Designing a minibinder for a bacterial 5'-deoxynucleotidase

The target is a bacterial 5'-deoxynucleotidase, an enzyme that removes phosphate from deoxynucleotides. Its binding site is a helical surface with a nonpolar middle and charged edges. All structures and binding outcomes here are computed predictions, not laboratory measurements.

The target sequence is: MPRDALPAMPCSPASASPAAGRNGESPVPSRPSGSPSAHPFGGAAADASPNTSPDTSPDMAPTPGMPPDAAARLLGFLRRAERLKDTTRCAWTTQGRHESTAEHSWRLCLLAMLVRPEYPDLDFERVLRMCVVHDLGEALNGDIPAVEQSPGHGKADDERRDLLTLLGDLSGPARDDIVALWDEYDAASTPEARLVKGLDKLETLLQHTQGANPAGFDYRFNLGYGRAQTDADPLLAALRALVDVDTARLARQRQGGDGAE

The starting binder, 85 residues long, is: GYPPALRRLRYELIVAAGYLLTGDTDRAKKVVQEILNNPELMEEVRRHPRAGRLFAFLVDAVVEGGLDEEDPEELEEILEEFLRS

This is the structural model for those sequences.
């Protein structure tokens, strides 16, 4: 029963310190109504070449509205974003594998979908898009532990710079939209962003109750982690309380295990 | 679903239990006091035996300044039974 056999240096649950949004100075995001659209198929502007023979070419198929250079840059961005699949978090699956940031973001989206009926006045298309982009700033340098950060607001600025580097030459509405969503999330400036912040903490705390975590994992730290984000909303507070039942049990089991055989 | 007052009571009982389990007795006390000061919620406490048992346990724990060392397991059992109702 190896209580003292410590493997690698443990990460801390505080490594993703709550990103206290920048106070009040975030720009009000512009809000185009409706979903942004790249015409997925069938644009209105057909290529109008005169056609002298019947049914000879696919001129009837619409040309995509997106310029070819923008399409190439879209794929370039997606190739760079693959890094989130390799960026690990201070979290483990039940089978002991390190959780990636991409997997966390996926289950955060699932959680948002499940709670949607309780928030009929929120823009859930925007909530889900914010979930998808919220950790893009972690792709280059990972999730930097809070104890390694300079005092002040250096982490958010570093993550924003990394986001912009990841975006690279991506241009047009897609780039602008990602930056605006990330800034809204980081600032917690809207009810949608505040919901995503709370769900993000819940998803992380839930994973910590499930994972095959290292022997040194500090469950007692989790009892206080993220409360500002989860306690502001009645549903989030209740979900948090249910997760905390498991966190508290795990904390007691780690403390009590030394003497029990 | 639950009638609105019972739904609110069930959420507040869950939240107060979570605060006690995490050691935040001051916030648990605030939630318990809000229930005590709301006649509609107290009527639902009286009407539902499992809510009544959970609420009585929460009140006692708040009065005593938190959970004693063996109380977390008892609260978990009471809460689990409550959630099945």
């Amino acid at each position: 029963m190896p209580r003292d056999a410590l493997p690698a240096m443990p990460c801390s649950p505080a490594s993703a310190s709550p990103a206290a949004g920048r106070n009040g100075e975030s720009p009000v995001p512009s809000r185009p109504s409706g979903s942004p659209s790249a015409h997925p198929f069938g644009g209105a502007a057909a290529d109008a070449s005169p056609n002298t023979s019947p049914d000879t070419s696919p001129d009837m198929a619409p040309t995509p509205g997106m310029p070819p250079d923008a399409a190439a840059r879209l794929l370039g961005f997606l190739r760079r974003a693959e890094r989130l699949k390799d960026t690990t978090r201070c979290a483990w699956t039940t089978q002991g594998r390190h959780e990636s940031t991409a997997e966390h973001s996926w289950r955060l989206c699932l959680l948002a979908m499940l709670v949607r009926p309780e928030y009929p006045d929120l823009d859930f298309e925007r909530v889900l898009r914010m979930c998808v982009v919220h950790d893009l700033g972690e792709a280059l340098n990972g999730d930097i532990p809070a104890v390694e950060q300079s005092p002040g607001h250096g982490k958010a600025d570093d993550e924003r710079r990394d986001l912009l580097t990841l975006l690279g030459d991506l241009s047009g509405p897609a780039r602008d939209d990602i930056v605006a969503l990330w800034d809204e999330y980081d600032a917690a400036s809207t009810p949608e962003a505040r919901l995503v912040k709370g769900l993000d903490k819940l998803e992380t705390l839930l994973q910590h109750t499930q994972g095959a975590n290292p022997a040194g994992f500090d469950y007692r730290f989790n009892l206080g982690y993220g409360r500002a984000q989860t306690d502001a909303d009645p549903l989030l507070a209740a979900l948090r309380a249910l997760v905390d039942v498991d966190t508290a049990r795990l904390a007691r089991q780690r403390q009590g295990g030394d003497g029990a055989e | 679903g639950y009638p609105p007052a019972l739904r609110r009571l069930r959420y507040e009982l869950i939240v107060a239990a979570g605060y006690l389990l995490t050691g935040d007795t001051d916030r648990a006390k605030k939630v318990v006091q809000e229930i005590l000061n709301n006649p509609e919620l107290m009527e639902e406490v009286r009407r539902h035996p499992r809510a009544g048992r959970l609420f009585a346990f929460l009140v006692d724990a708040v009065v005593e300044g938190g959970l004693d060392e063996e109380d977390p397991e008892e609260l978990e059992e009471i809460l689990e039974e409550f959630l099945r109702s």

The binder's first helix lies across the target's Leu235, Ala237, Ala238, Leu242 and Val245, while its fifth helix reaches Arg252. Each round makes substitutions in the best design so far and is compared with that design.

What do I14V, L21I, P72A and E73S together do to binding? They impair it, the prediction says. The binder's Val14 keeps the contacts with the target's Ala238 and Leu242, and Ile21 adds Asp244 to its contact with Val245. But Ala72 and Ser73 hardly reach the target's Arg252, which the binder's Glu69 now touches. Glu73's salt bridge is gone, as is the hydrogen bond from the binder's Tyr19 to Asp231. These losses may explain the decline.

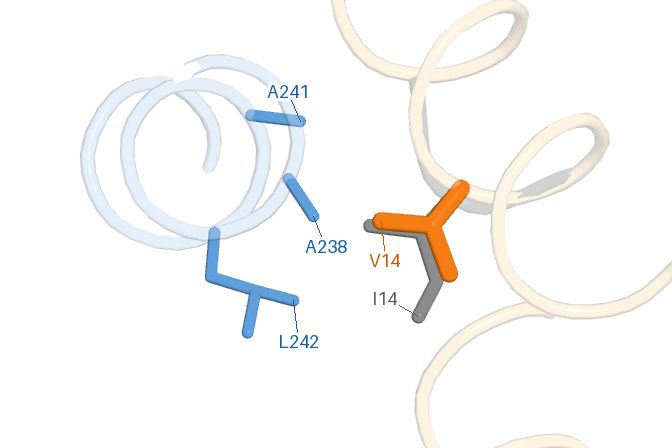
I14V beside the target's Ala238, Ala241 and Leu242, with the old side chain gray, the new one orange and target residues blue. Each close-up shows one of several predicted models, with close polar atoms joined by dashes; the text counts only contacts that most of the models share.

Do Y19D and E76D raise binding? They don't; predicted binding falls sharply, with no reliable placement of the binder. Its Tyr19 had lain against the target's Arg227 and hydrogen-bonded to Asp231, while Glu76 touched Val245 and paired with Arg252. Aspartate at 19 could repel Asp231, and at 76 it may be too short.

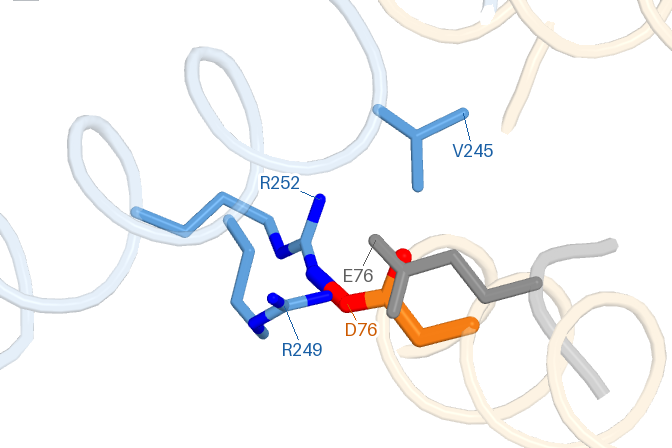
E76D with the target's Val245, Arg249 and Arg252.

Would R7K and E64A disrupt binding? No, they enhance predicted binding, and both are carried forward. In the first helix, Arg7 only grazed the target's Glu118, whereas Lys7 forms a salt bridge with it. The binder's Tyr11 also gains contact with Pro234. Position 64, in the fourth helix, has no lasting target contact either way, though an indirect contribution remains possible.

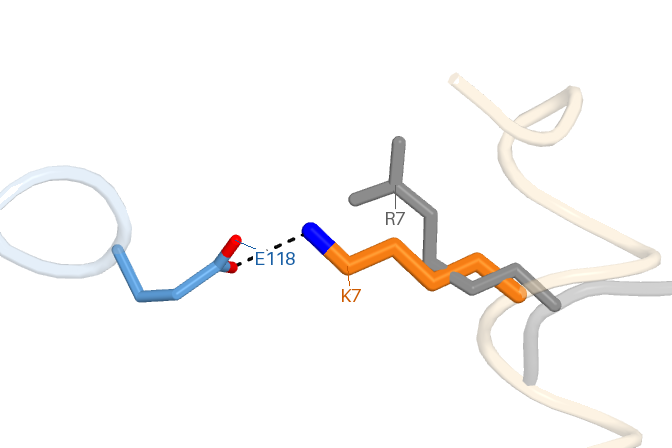
R7K with the target's Glu118.

How do Y11P and Y19M affect binding? The model finds it greatly impaired and cannot settle on a complex. The binder's Tyr11 had covered the target's Pro234, Leu235 and Ala238. Proline offers less surface and tends to break helices, while methionine cannot reproduce Tyr19's hydrogen bond to Asp231. Either could be responsible.

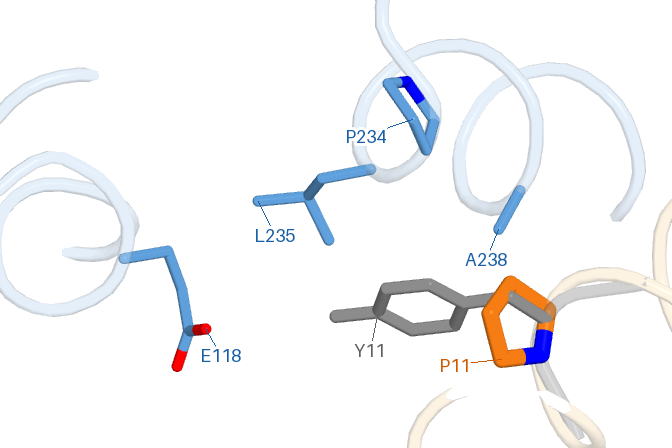
Y11P with the target's Glu118, Pro234, Leu235 and Ala238.

Can I14L and L79Y strengthen binding? They can't; it is predicted to be far weaker, and the binder's position becomes uncertain. Its Ile14 had fitted against the target's Ala238 and Leu242, and Leu79, in the fifth helix, only brushed Val245. Leucine branches differently from isoleucine and tyrosine adds bulk, so the packing may no longer fit.

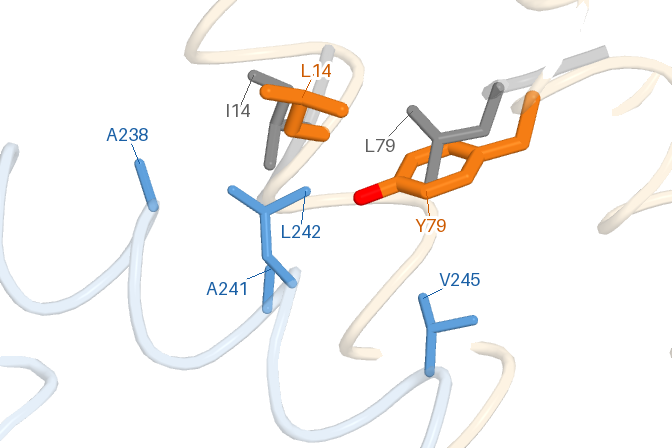
I14L and L79Y with the target's Ala238, Ala241, Leu242 and Val245.

Would K7I and E73A disturb binding? Yes, severely, according to the model. Uncharged Ile7 loses the salt bridge to the target's Glu118, and the binder's Tyr11 leaves Pro234. New contacts from its Tyr19, Thr22 and Arg27 to the target's Arg227 and Asp231 do not compensate. Position 73 scarcely touches Arg252 before or after, which makes position 7 the likelier cause.

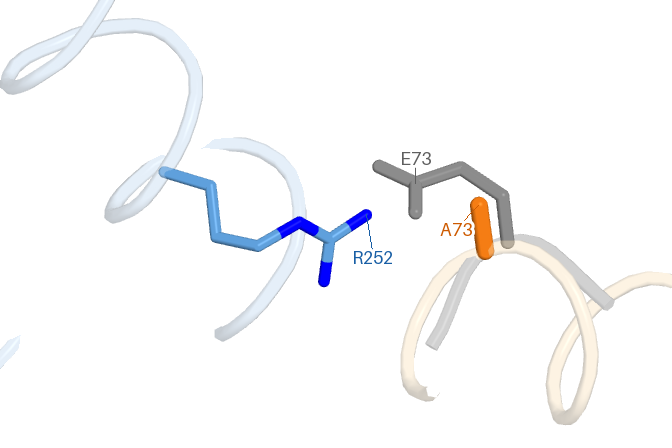
E73A with the target's Arg252.

What do K7R and E73D mean for binding? They impair it in the prediction. Yet the binder's Arg7 keeps the salt bridge to the target's Glu118, Asp73 gains one to Arg252, and Arg27 gains one to Asp231. Tyr11 again loses the target's Pro234, which may matter, but salt bridges alone clearly do not explain the result.

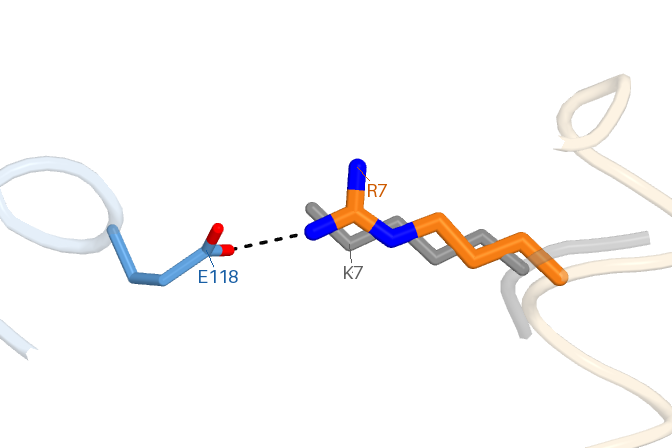
K7R with the target's Glu118.

Does V15M raise binding? It doesn't; it lowers predicted binding a great deal. The binder's Met15 touches the target's Ala237 and Ala238, just as valine did. However, Lys7 loses its bridge to the target's Glu118, Tyr11 its contact with Pro234 and Tyr19 its hydrogen bond to Asp231, although Arg27 now pairs with Asp231. The longer side chain probably nudges the first helix out of position.

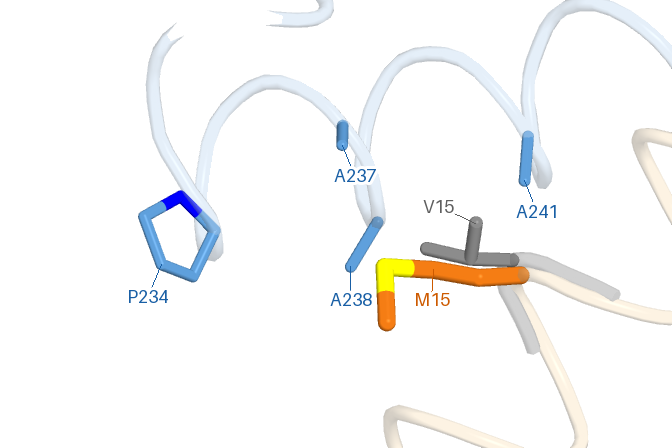
V15M with the target's Pro234, Ala237, Ala238 and Ala241.

Would Y11I, I14Q, T22V and L79V disrupt binding? Yes, the computed loss is large, and no dependable complex emerges. Isoleucine removes the binder's ring over the target's Pro234 and Leu235, and glutamine brings a polar group to Ala238 and Leu242. Valine lacks the hydroxyl of Thr22, which had touched the target's Leu223 and Asp244 and hydrogen-bonded to Arg227. Position 79 had little contact. No single culprit can be identified.

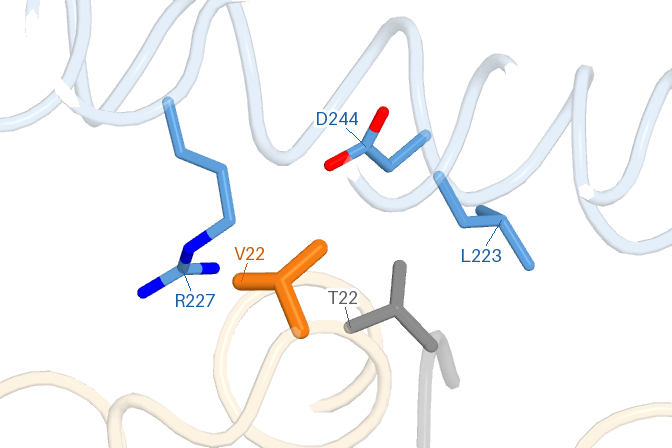
T22V with the target's Leu223, Arg227 and Asp244.

What becomes of binding with Y11F, Y19D, E73F and E76W? It is predicted to suffer badly, leaving the binder without a convincing position. Phe11 preserves a ring, but Asp19 brings negative charge toward the target's Asp231. Phe73 and Trp76 replace acids near the target's arginines, sacrificing Glu76's salt bridges to Arg249 and Arg252. Several of these changes could contribute.

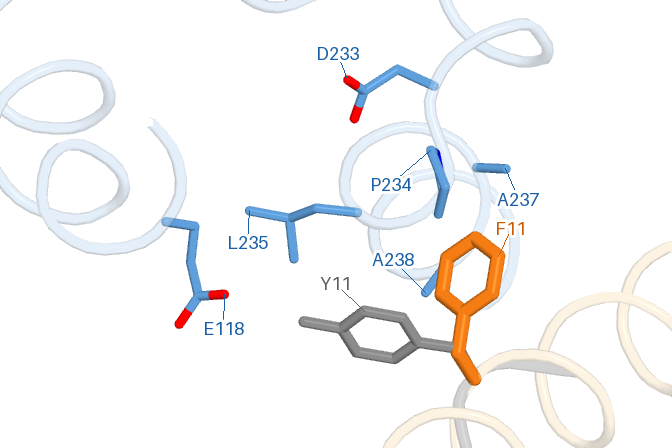
Y11F, laid onto the earlier design's pose, with the target's Glu118, Pro234, Leu235 and Ala238.

Do Y11F, V15M, Y19G and E76D improve binding? They don't; predicted binding drops steeply, and the complex is unresolved. V15M was already costly alone. In addition, the binder's Tyr11 loses its hydroxyl, glycine removes the side chain that met the target's Arg227 and Asp231, and Asp76 has less reach toward Arg249 and Arg252.

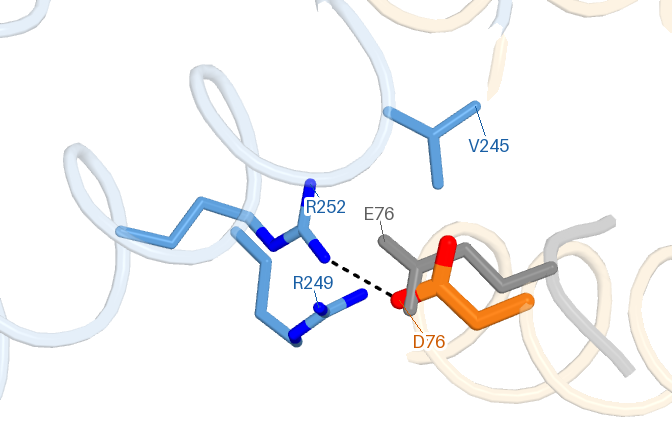
E76D with the target's Val245, Arg249 and Arg252.

Would P72R disrupt binding? No, it enhances predicted binding and joins the best design so far. In the fifth helix, Arg72 rests against the target's Arg252 as proline did, but now two positive charges sit close together. The binder's Tyr19 and Thr22 lose their hydrogen bonds, and Glu76 leaves the target's Val245. Arginines can stack, and removing proline may alter the helix, but the contacts do not account for the gain.

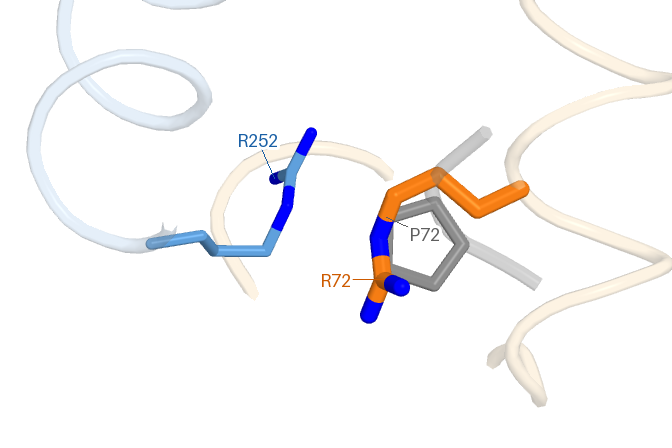
P72R with the target's Arg252.

How does binding respond to Y11F, V15M, E76K and L79Y? The model sees it heavily impaired, with no trustworthy arrangement of the two proteins. Lys76 puts a positive charge where glutamate paired with the target's Arg249 and Arg252, so repulsion is plausible. The unfavorable Met15 is also present, obscuring any effect of Phe11 or of the larger Tyr79 near the target's Leu242.

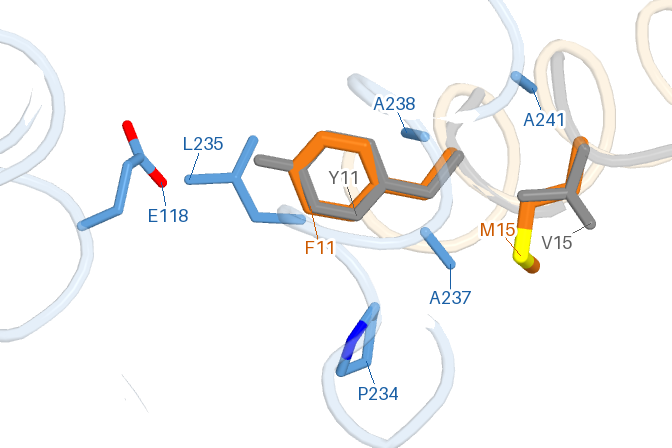
Y11F and V15M with the target's Pro234, Leu235, Ala237 and Ala238.

Does R50Y raise binding? It doesn't; predicted binding is about flat, and the substitution is not kept. Neither arginine nor tyrosine at this fourth-helix position holds a contact with the target. The binder's Tyr11 gains a hydrogen bond to the target's Glu118, with no evident benefit.

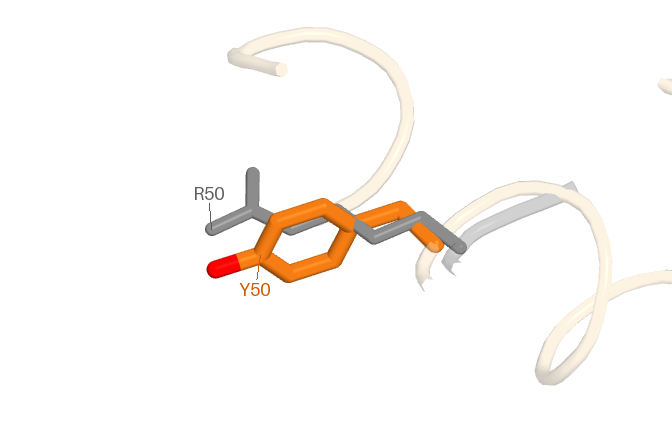
R50Y, with no target residue close enough to be drawn.

Would G18K and L79M disrupt binding? Yes, the predicted damage is large, and the binder cannot be placed with confidence. Its Gly18, in the first helix, had just skimmed the target's Ala241 and Val245, and Leu79 had skimmed Leu242. Glycine may be what lets the helices approach closely, leaving no room for a long, charged lysine, although Met79 could share the blame.

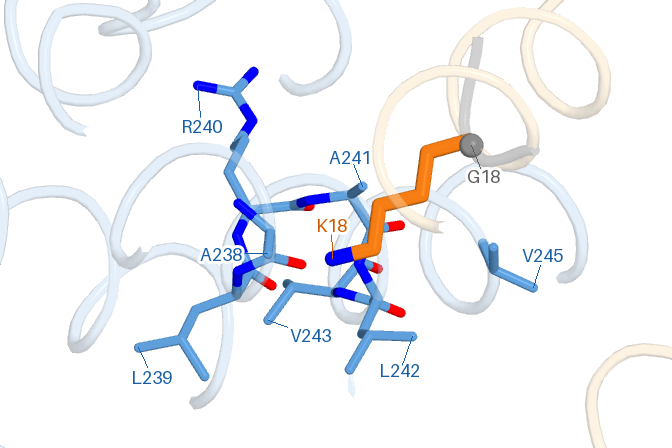
G18K, laid onto the earlier design's pose, with the target's Ala238, Ala241, Leu242 and Val245.

What does E76F do to binding? It impairs it greatly in the prediction, which yields no reliable complex. Phenylalanine cannot form the salt bridges that the binder's Glu76 made with the target's Arg249 and Arg252. Since this substitution comes alone, it is the clearest evidence that glutamate suits the position.

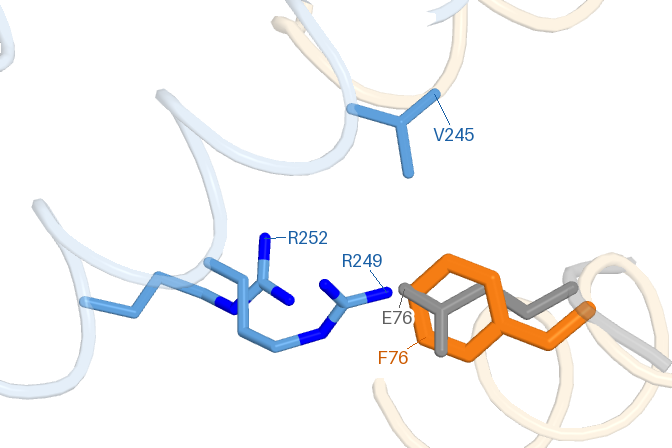
E76F, laid onto the earlier design's pose, with the target's Val245, Arg249 and Arg252.

Do Y2M, L9A, T25P and R84A raise binding? They do, by the model's estimate, and all four are kept. They lie in the binder's opening loop and its first, second and fifth helices, respectively. None maintains a target contact before or after. An effect on the binder's own fold is possible, but the contacts offer no explanation.

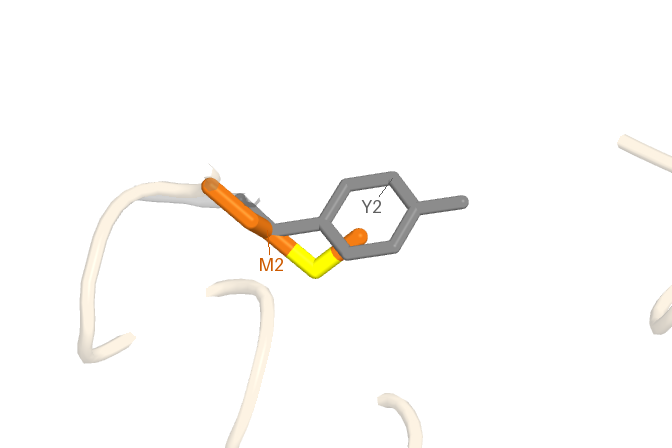
Y2M, with no target residue close enough to be drawn.

The best design overall therefore carries Y2M, R7K, L9A, T25P, E64A, P72R and R84A. It is predicted to bind far better than the starting design, and its interface is modelled with confidence.

Its sequence is: GMPPALKRARYELIVAAGYLLTGDPDRAKKVVQEILNNPELMEEVRRHPRAGRLFAFLVDAVVAGGLDEEDREELEEILEEFLAS

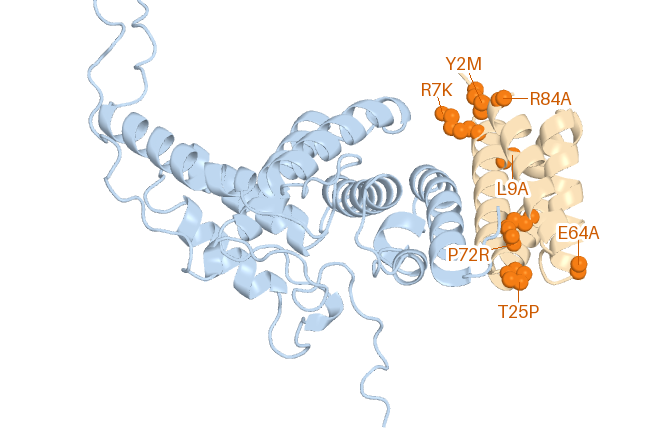
The whole final complex, with the target pale blue, the binder pale orange and side chains that differ from the start as orange spheres.

What does this target want from a binder? The predictions favor a close-fitting nonpolar face: the binder's Tyr11 over the target's Pro234, Leu235 and Ala238, Ile14 against Ala238 and Leu242, and compact Val15 against Ala237 and Ala238. The binder's Leu21 and Leu83 extend this face to Val245 and Leu242, while Thr22 meets Leu223, Asp244 and Ala248. At the edges, the predictions favor Lys7 opposite the target's Glu118, Glu76 opposite Arg249 and Arg252, and Arg72 beside Arg252 despite their like charges.

They argue most directly against lengthening Val15 to methionine or trading Glu76 for a nonpolar ring. Keeping the binder's Gly18, Tyr19 and Leu79 also looks prudent, though these were only changed in combination, and Tyr19 has no steady contact in the final complex. Extra salt bridges alone do not guarantee better predicted binding, and substitutions away from the interface can still improve it.